Computational notebook: a 74-residue minibinder against a TerB family tellurite resistance protein

The site on this target poses a mixed chemical problem. Much of it is a greasy surface built from helices, which rewards close, water-excluding contact. Around that surface lie charged side chains and stretches of exposed backbone, which a purely oily binder would leave unsatisfied. A good binder has to serve both, and in the right places.

The target was a TerB family tellurite resistance protein from Alteromonadales, possibly one domain of it. The binder was a small helical protein. Every pose and every ranking below was computed; nothing was measured at the bench, and whether any of these designs truly binds is unknown.

Target sequence: MVYEENIIKMALYVACNDGVLSEEEEEQLVKSSLLNFPSLEQNKIDFWIEEFFEEDLLLENYCDKIAGLEDRLIALKIAIETASADGLDLRENLALSRVISYWNISWEEITSV

Starting binder sequence: SPEREEAVANVKLGLMIIVVTGNYEEFAKKVAEQFDEDIVREAAEEALEEVKNSEYKEKVRKAGDLALKKIKEQ

Structure prediction before any mutation:
Amino acid sequence: MVYEENIIKMALYVACNDGVLSEEEEEQLVKSSLLNFPSLEQNKIDFWIEEFFEEDLLLENYCDKIAGLEDRLIALKIAIETASADGLDLRENLALSRVISYWNISWEEITSV
Amino acid sequence: SPEREEAVANVKLGLMIIVVTGNYEEFAKKVAEQFDEDIVREAAEEALEEVKNSEYKEKVRKAGDLALKKIKEQ
């Protein structure tokens, strides 16, 4: 699997907590992804968005494919920015807390990047 | 209660988002709109107990204080 693919799909999972990707979230995902991976083409991101909804994998499947702390923090940043584009509802976004817990990331690690 | 524990955990997540993004105003407002004052106070206290480094502790304190201030402005 391509390195960027897993990060972007994890962010999609977080943003689509109840199965819907808004236009605002999609626009923010593309923007945040291209900012972090500037050689990536938007049509590749569009394909991964479509593939994400078709493949119906678990959040942990994407998390397992992102191994390094630096990569995980990039993934979290993209996920948070994307989810925030459509008015993040903290009461309902359990996926974000699952990622942090699954990776066992501490407050210090998150704030050191 | 399980409902209260979940709400506290969600506010702690909101405080983490504030510290990570640096968007104190925007996310403090989201926390204030979605949670009661007593839940926010409890979450901030728990987060401060968990963070030992003084620099990060100050960031968490600032995030919690701003969220509480936003609640009072409503």
């Amino acid at each position: 699997m391509v390195y960027e693919e897993n990060i972007i799909k994890m962010a999609l999972y977080v943003a689509c907590n109840d199965g819907v990707l808004s236009e605002e979230e999609e626009e923010q995902l593309v923007k945040s992804s291209l900012l972090n991976f500037p050689s990536l083409e938007q049509n590749k991101i569009d394909f991964w968005i479509e593939e994400f909804f078709e493949e119906d994998l678990l959040l942990e499947n994407y998390c397992d494919k992102i191994a390094g702390l630096e990569d995980r923090l990039i993934a979290l940043k993209i996920a948070i920015e994307t989810a925030s584009a459509d008015g993040l509802d903290l009461r309902e976004n359990l996926a974000l807390s699952r990622v942090i817990s699954y990776w066992n990331i501490s407050w210090e690690e998150i704030t050191s990047v | 209660s399980p409902e209260r524990e979940e709400a506290v955990a969600n506010v702690k997540l909101g405080l983490m988002i504030i510290v990570v993004t640096g968007n104190y105003e925007e996310f403090a407002k989201k926390v204030a709109e979605q949670f009661d004052e007593d839940i926010v106070r409890e979450a901030a206290e728990e987060a401060l107990e968990e963070v030992k480094n003084s620099e990060y502790k100050e960031k968490v304190r600032k995030a919690g204080d701003l969220a509480l201030k936003k609640i009072k402005e409503q």

On the target, Leu76, Ile80, Leu96, Ile100, Trp107 and Ile110 supplied much of the greasy helical surface. Leu88 to Arg91 formed a loop at one side, with Arg91 positively charged. Glu108 brought negative charge near the end of the chain, where Thr111, Ser112 and Val113 also lay. The starting binder had no dependable modelled placement, so its own contacts could not be read. It served as the first current lead, and each variant was built on the current lead of its moment.

1. The first variant carried one edit, Tyr56 to Arg, in the binder's helix 4. What Tyr56 touched was unknown, for want of a trustworthy pose. The variant ranked far better than the start and became the current lead, so Arg56 was carried forward. In the new model, the Arg56 side chain hydrogen-bonded to the backbone of target Glu108 and lay against Glu108, Thr111 and Ser112. A likely reason is that a long, positively charged side chain suits a spot beside an acidic residue.

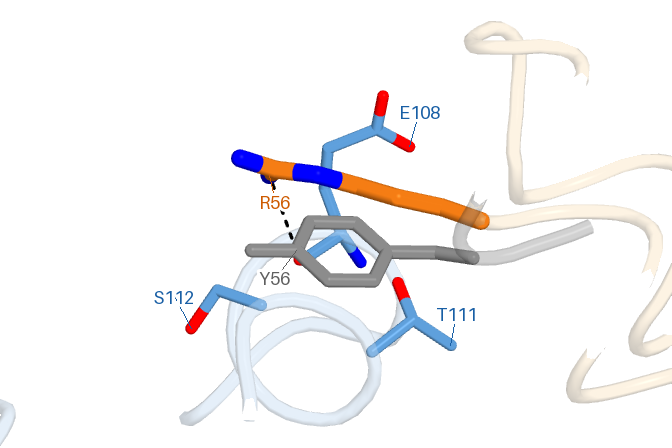
Close-up of Tyr56 to Arg, the old binder laid onto the new pose, with target Glu108, Thr111 and Ser112; the old side chain is gray, the new one orange and the target's residues blue. The close-ups each come from a single predicted structure, whose polar contacts are dashed; the text counts only contacts that most of the models share.

2. This variant paired Asn10 to Tyr in helix 1 with Phe27 to Met in helix 2. Asn10 had only grazed target Leu90 and Arg91, while Phe27 had sat against Ile80, Ser84 and Leu88. The pair was predicted to bind far worse, and the current lead stood. Tyr10 did settle on Leu90 and Arg91, with a side-chain hydrogen bond to the backbone of Arg91, but Met27 held no lasting contact with the target. Binder residues Leu15 and Val19 also lost their contacts with Trp107 and Ile110. The loss of the Phe27 aromatic surface may have mattered, though the two edits were not separated.

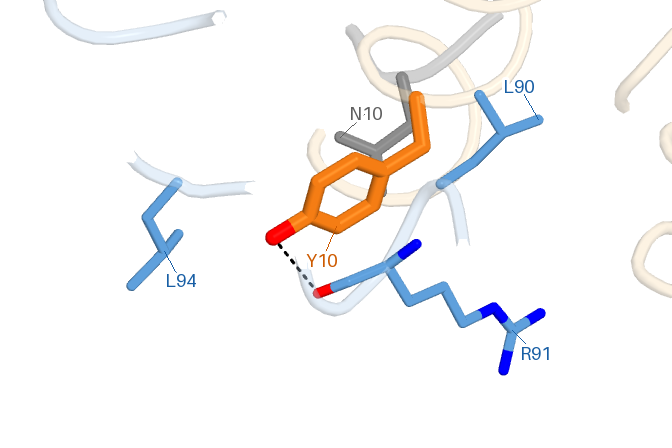
Close-up of Asn10 to Tyr, with target Leu90, Arg91 and Leu94.

3. Here Ile17 to Trp, in helix 1, came with Arg56 to Tyr, which put back the starting residue. Ile17 had nestled against target Ile80 and Leu96; Arg56 had held Glu108, Thr111 and Ser112. The predicted effect was strongly negative, and both edits were dropped. No reliable pose emerged, so there were no new contacts to read. Tryptophan may have been too bulky for the space isoleucine filled, but the return of Tyr56 could have contributed as much.

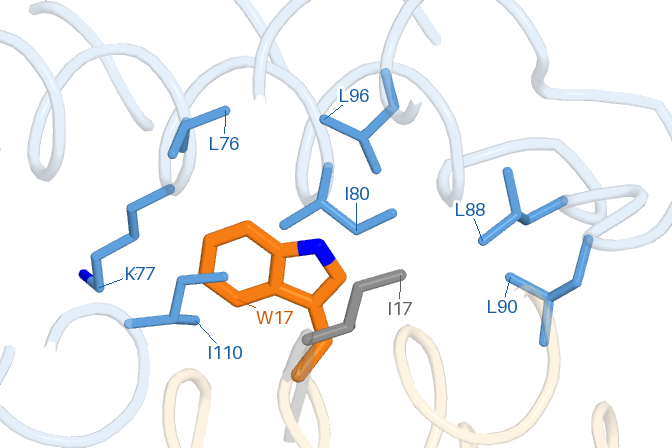
Close-up of Ile17 to Trp, with target Leu76, Lys77, Ile80, Leu88, Leu90, Leu96 and Ile110.

4. Ile17 to Thr was tried alone. The isoleucine still bridged target Ile80 and Leu96 in the current lead. This edit was predicted to weaken binding greatly, and Ile17 stayed. Thr17 kept Ile80 but lost Leu96, and the whole binder shifted, with Met16 leaving Ile100 and Ile110. Threonine is smaller and more polar than isoleucine, which probably suited this greasy spot poorly.

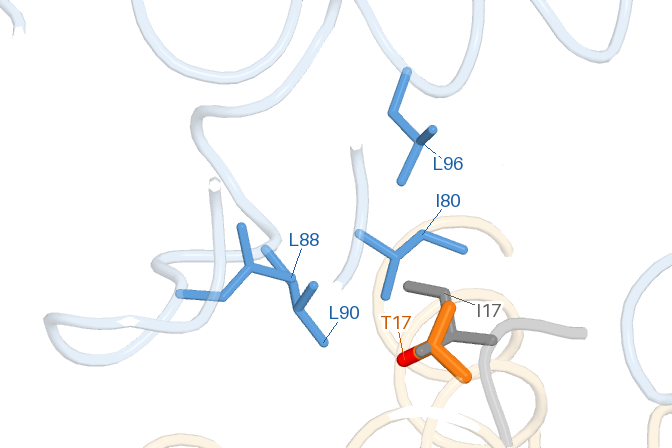
Close-up of Ile17 to Thr, with target Ile80, Leu88, Leu90 and Leu96.

5. Two edits came together: Asn10 to Ala in helix 1 and Lys59 to Met in helix 4. Asn10 made only light contact with target Leu90 and Arg91. Lys59 hydrogen-bonded through its side chain to the backbone of Thr111 and Val113 and rested on Thr111. The variant ranked far worse than the current lead, which was kept. Ala10 touched Leu90, and its backbone hydrogen-bonded to Asn93, but Met59 had no steady contact. Methionine cannot replace the charged amine of lysine, a plausible cost, though the effect of Ala10 was not isolated.

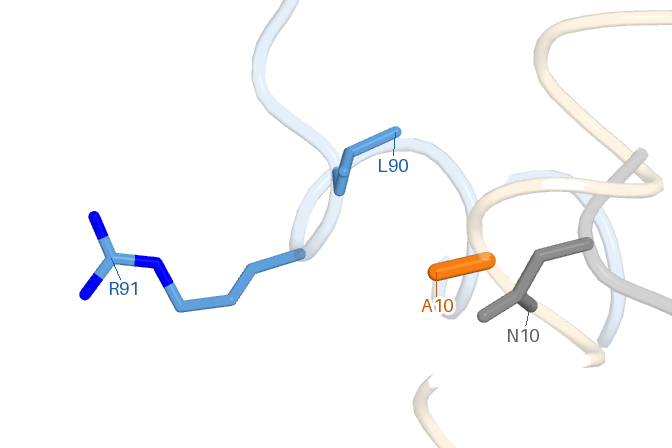
Close-up of Asn10 to Ala, with target Leu90 and Arg91.

6. Position 59 was then edited alone, Lys59 to Phe. The lysine's job was unchanged: hydrogen bonds to the backbone of target Thr111 and Val113, plus contact with Thr111. The variant ranked worse, and Lys59 was retained. Phe59 still lay on Thr111, but both of those hydrogen bonds were gone, as was the one from Arg56 to the backbone of Glu108. Phenylalanine has no polar group with which to satisfy exposed backbone, which would fit the result.

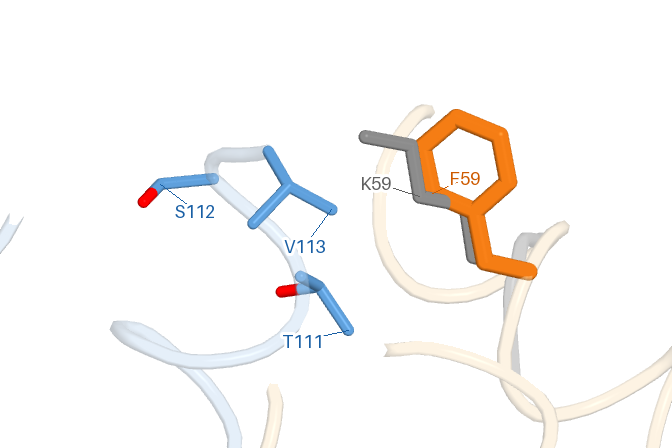
Close-up of Lys59 to Phe, with target Thr111, Ser112 and Val113.

7. Phe35 to Leu changed a loop residue of the binder. Phe35 had covered target Leu90 and Arg91. Binding was predicted to be far weaker, so the phenylalanine stayed in the current lead. The model gave no trustworthy pose, leaving no contacts to compare. Leucine is greasy but lacks an aromatic ring, and that flat surface may have been what Leu90 and Arg91 called for.

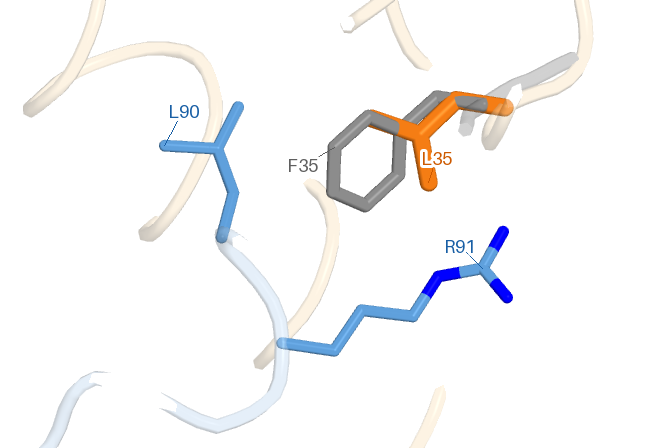
Close-up of Phe35 to Leu, the variant laid onto the earlier design's pose, with target Leu90 and Arg91.

8. This variant joined Met16 to Ala in helix 1 with Arg56 to Lys in helix 4. Met16 had reached target Ile100, Trp107 and Ile110; Arg56 had bonded to the backbone of Glu108 and packed beside Glu108, Thr111 and Ser112. It ranked far worse, and neither edit was kept. Ala16 no longer reached Ile100, and Lys56 kept Thr111 and Ser112 but not Glu108. Leu13 and Ile17 also came away from Leu96. Alanine's small size probably left greasy surface uncovered, but the share owed to each edit could not be told.

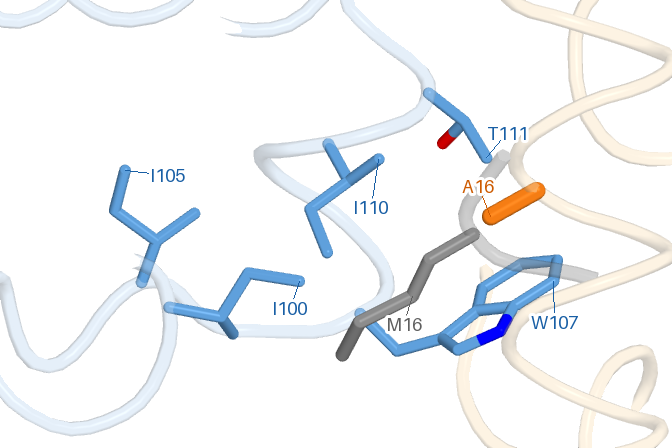
Close-up of Met16 to Ala, with target Ile100, Ile105, Trp107, Ile110 and Thr111.

9. Ile17 to Leu was combined with Arg56 to His. Ile17 had touched target Ile80 and Leu96, and Arg56 had engaged Glu108, Thr111 and Ser112. The two together were predicted to diminish binding sharply, and the current lead held. Leu17 kept Ile80 but not Leu96. His56 hydrogen-bonded to the backbone of Thr111 and lost Glu108. The pose as a whole moved, and Met16 left Ile100 and Ile110. Leucine is as greasy as isoleucine but differently branched, so shape may have counted at position 17; the histidine edit clouds that reading.

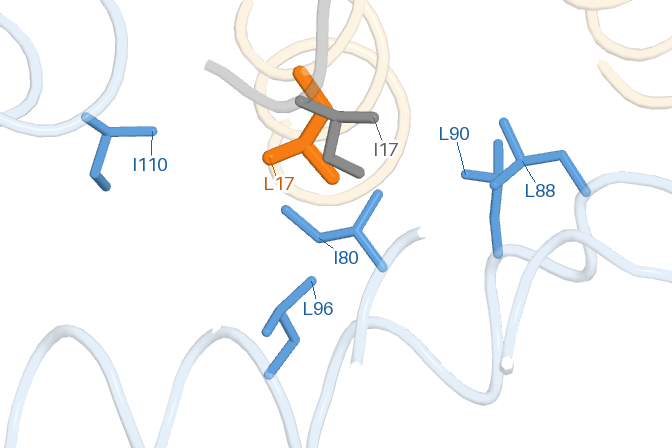
Close-up of Ile17 to Leu, with target Ile80, Leu88, Leu90, Leu96 and Ile110.

10. Gln34 to Trp was a single edit in helix 2. The Gln34 side chain hydrogen-bonded to the backbone of target Leu88 and Leu90 and rested on Leu90. The variant was predicted to bind worse, and Gln34 remained. Trp34 covered Asp89, Leu90 and Arg91, a wider patch, yet both side-chain hydrogen bonds vanished. Added greasy contact apparently did not repay the lost polar ones.

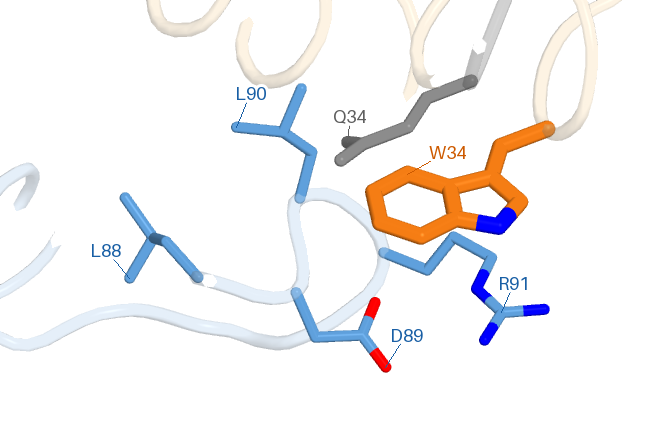
Close-up of Gln34 to Trp, with target Leu88, Asp89, Leu90 and Arg91.

11. Three edits in helix 1 came together: Asn10 to Tyr, Lys12 to Met and Val20 to Ile. Asn10 had brushed target Leu90 and Arg91, Lys12 had brushed Trp107, and Val20 had sat on Leu73 and Ile110. The variant ranked better and became the current lead, so Tyr10, Met12 and Ile20 joined Arg56. Tyr10 now lay firmly on Leu90 and Arg91, Met12 on Trp107, and Ile20 on Leu76, Lys77, Ile80 and Ile110. All three edits put larger or greasier side chains against this surface, a likely source of the gain, but no single one can be credited.

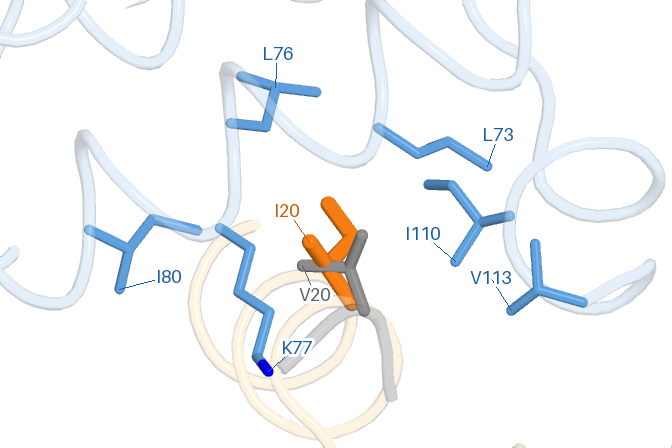
Close-up of Val20 to Ile, with target Leu73, Leu76, Lys77, Ile80, Ile110 and Val113.

12. Arg56 to Asn tested helix 4 on its own. In the new current lead, Arg56 formed a salt bridge with target Glu108, hydrogen-bonded to that residue's backbone and packed on Thr111 and Ser112. The predicted effect was negative, and arginine was kept. Asn56 hydrogen-bonded to the backbone of Thr111 and touched that residue, but nothing remained with Glu108. Asparagine is short and uncharged, so it could not replace the salt bridge, which probably explains at least part of the drop.

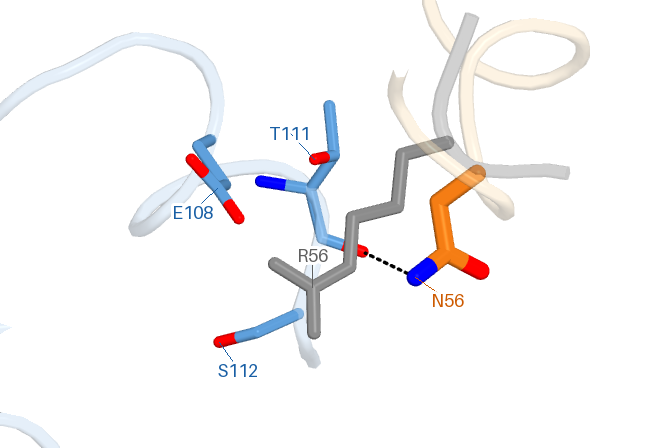
Close-up of Arg56 to Asn, with target Glu108, Thr111 and Ser112.

13. This variant made three edits: Phe35 to Trp in the loop, Glu50 to Asn in helix 3 and Arg56 to Val in helix 4. Phe35 had covered target Leu90 and Arg91, Glu50 had lain on Trp107, and Arg56 had paired with Glu108. It ranked far worse, and all three edits were discarded. Trp35 and Asn50 kept their predecessors' contacts, whereas Val56 held only Thr111. Leu13 also lost Leu90 and Leu96. Giving up the charge at position 56 was a plausible cost, but the edits were never separated.

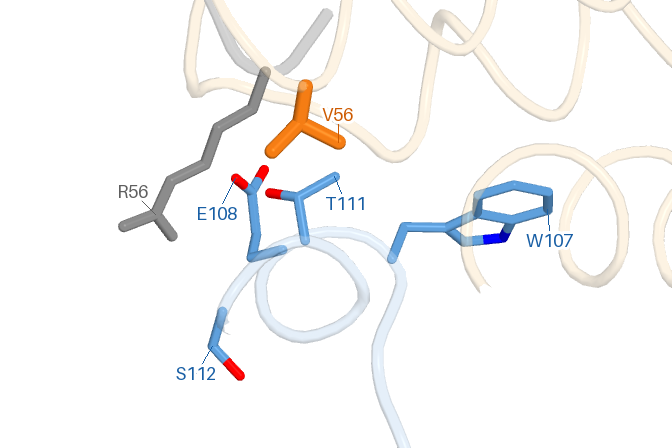
Close-up of Arg56 to Val, with target Trp107, Glu108, Thr111 and Ser112.

14. Glu50 to Leu was made alone. Glu50 had packed on target Trp107. Predicted binding was about the same, and the current lead was left as it was, with Glu50. Leu50 still packed on Trp107; the backbone of Asn53 gained a hydrogen bond to Glu108, while Val19 lost Trp107. The negative charge at position 50 seemed to matter little.

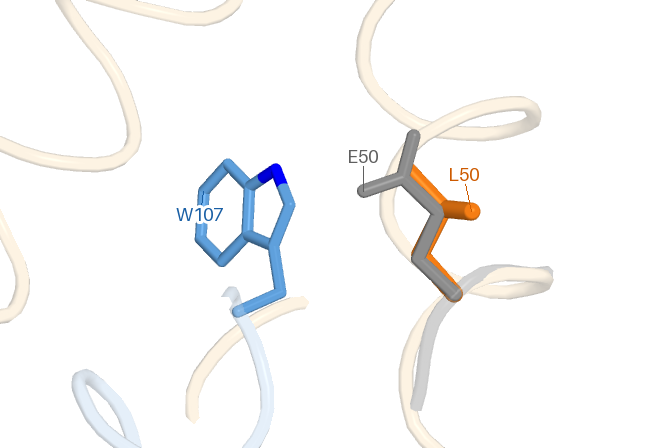
Close-up of Glu50 to Leu, with target Trp107.

15. Ile20 to Met in helix 1 was joined by Glu26 to Ala in helix 2. Ile20 had filled in against target Leu76, Lys77, Ile80 and Ile110; Glu26 had only skimmed Ser84. The pair was predicted to weaken binding severely, and the current lead was unchanged. No dependable pose came back. Methionine is greasy too but lacks isoleucine's branched shape, which may have been part of the trouble. The contacts cannot settle it, nor say what Ala26 did.

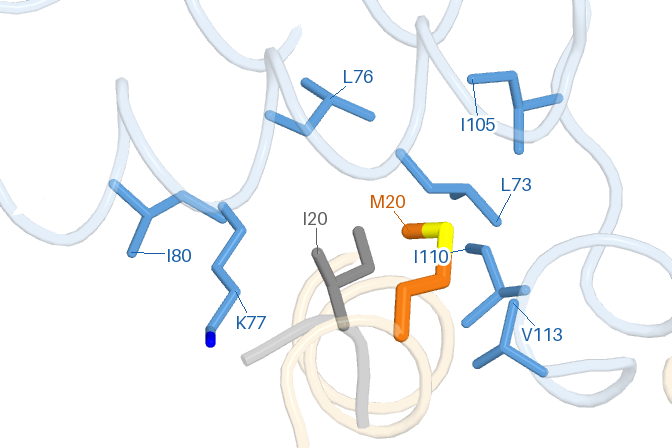
Close-up of Ile20 to Met, the variant laid onto the earlier design's pose, with target Leu73, Leu76, Lys77, Ile80, Ile105, Ile110 and Val113.

16. Ala7 to Glu in helix 1 was paired with Lys30 to Ile in helix 2. Ala7 had no steady contact with the target, and Lys30 only skirted Leu88. Together they were predicted to strengthen binding, and both Glu7 and Ile30 entered the current lead. Glu7 formed a salt bridge with target Arg91, and Ile30 packed on Leu90, while Tyr10 gave up Leu90. Opposite charge beside Arg91 and a greasy side chain on Leu90 both make chemical sense, but their shares are unknown.

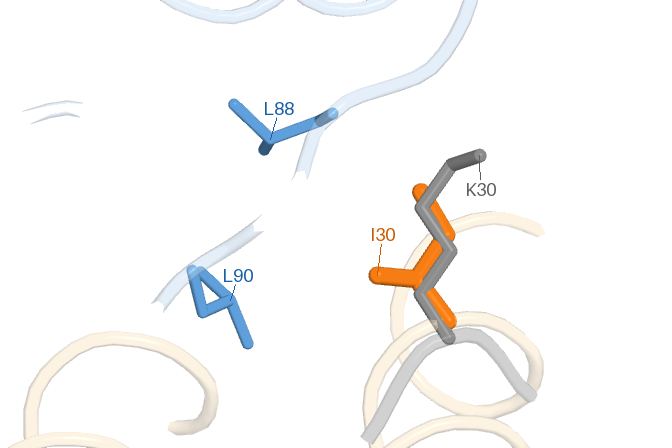
Close-up of Lys30 to Ile, with target Leu88 and Leu90.

17. Val60 to Ile added a little bulk in helix 4. Val60 had rested on target Trp107. The ranking barely moved, and Val60 stayed in the current lead. Ile60 touched Thr111 as well as Trp107, and Val51 gained contact with Glu108. The small extra greasy surface evidently brought no clear predicted return.

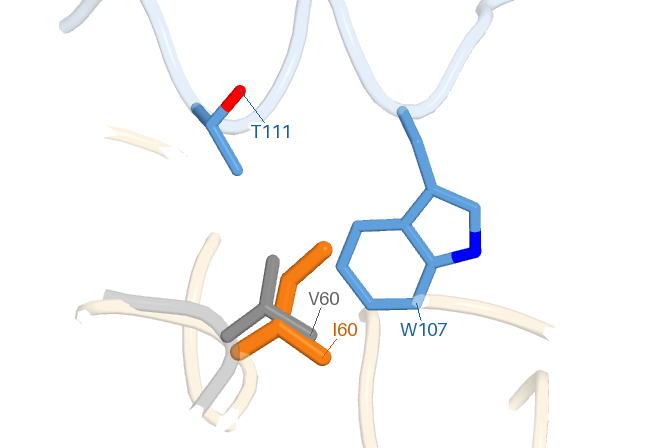
Close-up of Val60 to Ile, with target Trp107 and Thr111.

18. Phe35 to Thr in the loop was combined with Ala47 to Gly in helix 3. Phe35 had covered target Leu90 and Arg91, and Ala47 had packed on Trp107. This variant ranked far worse, and the current lead kept both residues. No reliable pose was available to read. Threonine has neither the size nor the ring of phenylalanine, a probable handicap, though the glycine edit may have added its own.

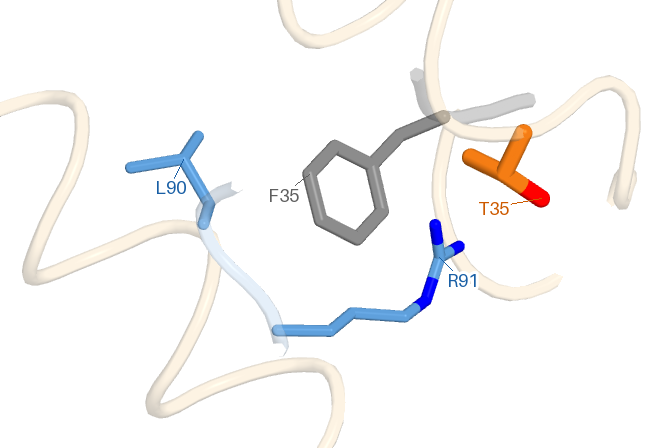
Close-up of Phe35 to Thr, the variant laid onto the earlier design's pose, with target Leu90 and Arg91.

19. Two helix 1 edits came together, Met16 to Ile and Ile20 to Asn. Met16 had lain on target Trp107 and Ile110, and Ile20 on Leu76, Lys77, Ile80 and Ile110. The predicted effect was strongly negative, and neither was adopted. Again the model offered no pose worth reading. Polar asparagine was probably a poor match for the greasy surface under position 20; what Ile16 did alone remained unknown.

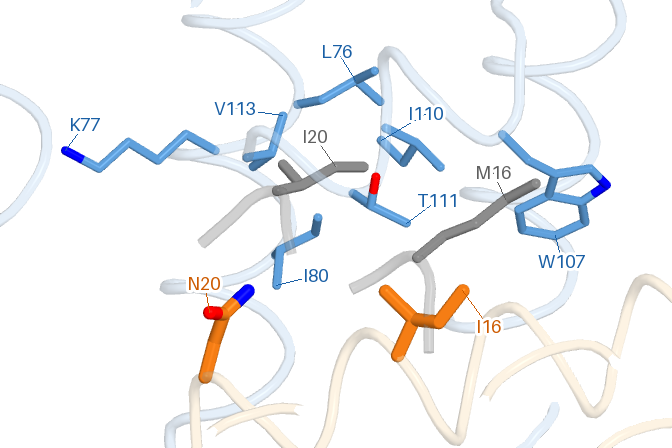
Close-up of Met16 to Ile and Ile20 to Asn, with target Leu76, Lys77, Ile80, Trp107, Ile110, Thr111 and Val113.

The overall best was therefore the variant of paragraph 16. It carried Glu7, Tyr10, Met12, Ile20, Ile30 and Arg56, and it ranked far better than the start, with a confident predicted interface.

Final binder sequence: SPEREEEVAYVMLGLMIIVITGNYEEFAKIVAEQFDEDIVREAAEEALEEVKNSERKEKVRKAGDLALKKIKEQ

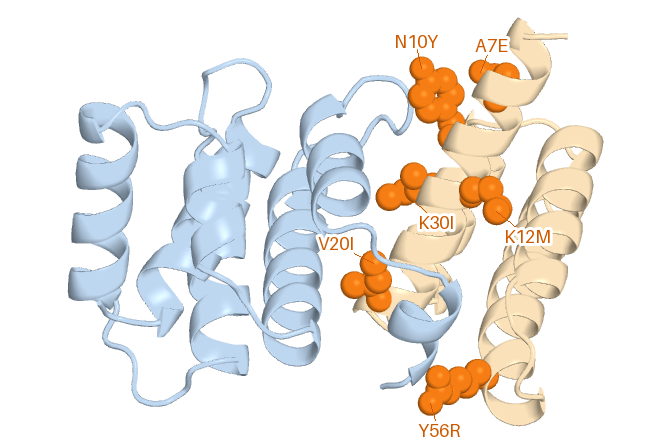
The whole final complex, target pale blue and binder pale orange, with the side chains that differ from the start as orange spheres.

What did this target want from a binder? The predictions favored a greasy face on helix 1. Position 17 called for isoleucine: threonine alone was far worse, and tryptophan and leucine also failed, though in company. Isoleucine served well at position 20, against Leu76, Ile80 and Ile110, while methionine and asparagine fell within losing pairs. Methionine at position 16 looked worth keeping, on less certain evidence. Tyrosine at 10 and methionine at 12 belonged to a winning set, but Tyr10 also appeared in a losing pair, so its own worth stayed open.

Around that face, the predictions favored polar groups placed with care. Arginine at 56, facing Glu108, had the strongest support: it brought a large gain alone, and asparagine in its place ranked worse. Lysine at 59 and glutamine at 34 satisfied exposed backbone, and a large aromatic side chain replacing either one cost predicted binding. Glutamate at 7, facing Arg91, and isoleucine at 30, on Leu90, improved the ranking as a pair.

Phenylalanine at 35 was the loop's key contact with Leu90 and Arg91; leucine alone was far worse there. Positions 50 and 60, near Trp107, tolerated the single greasy edits tried. The predictions advised against polar or poorly fitting side chains on the helix 1 face, and against trading a backbone hydrogen bond for bulk.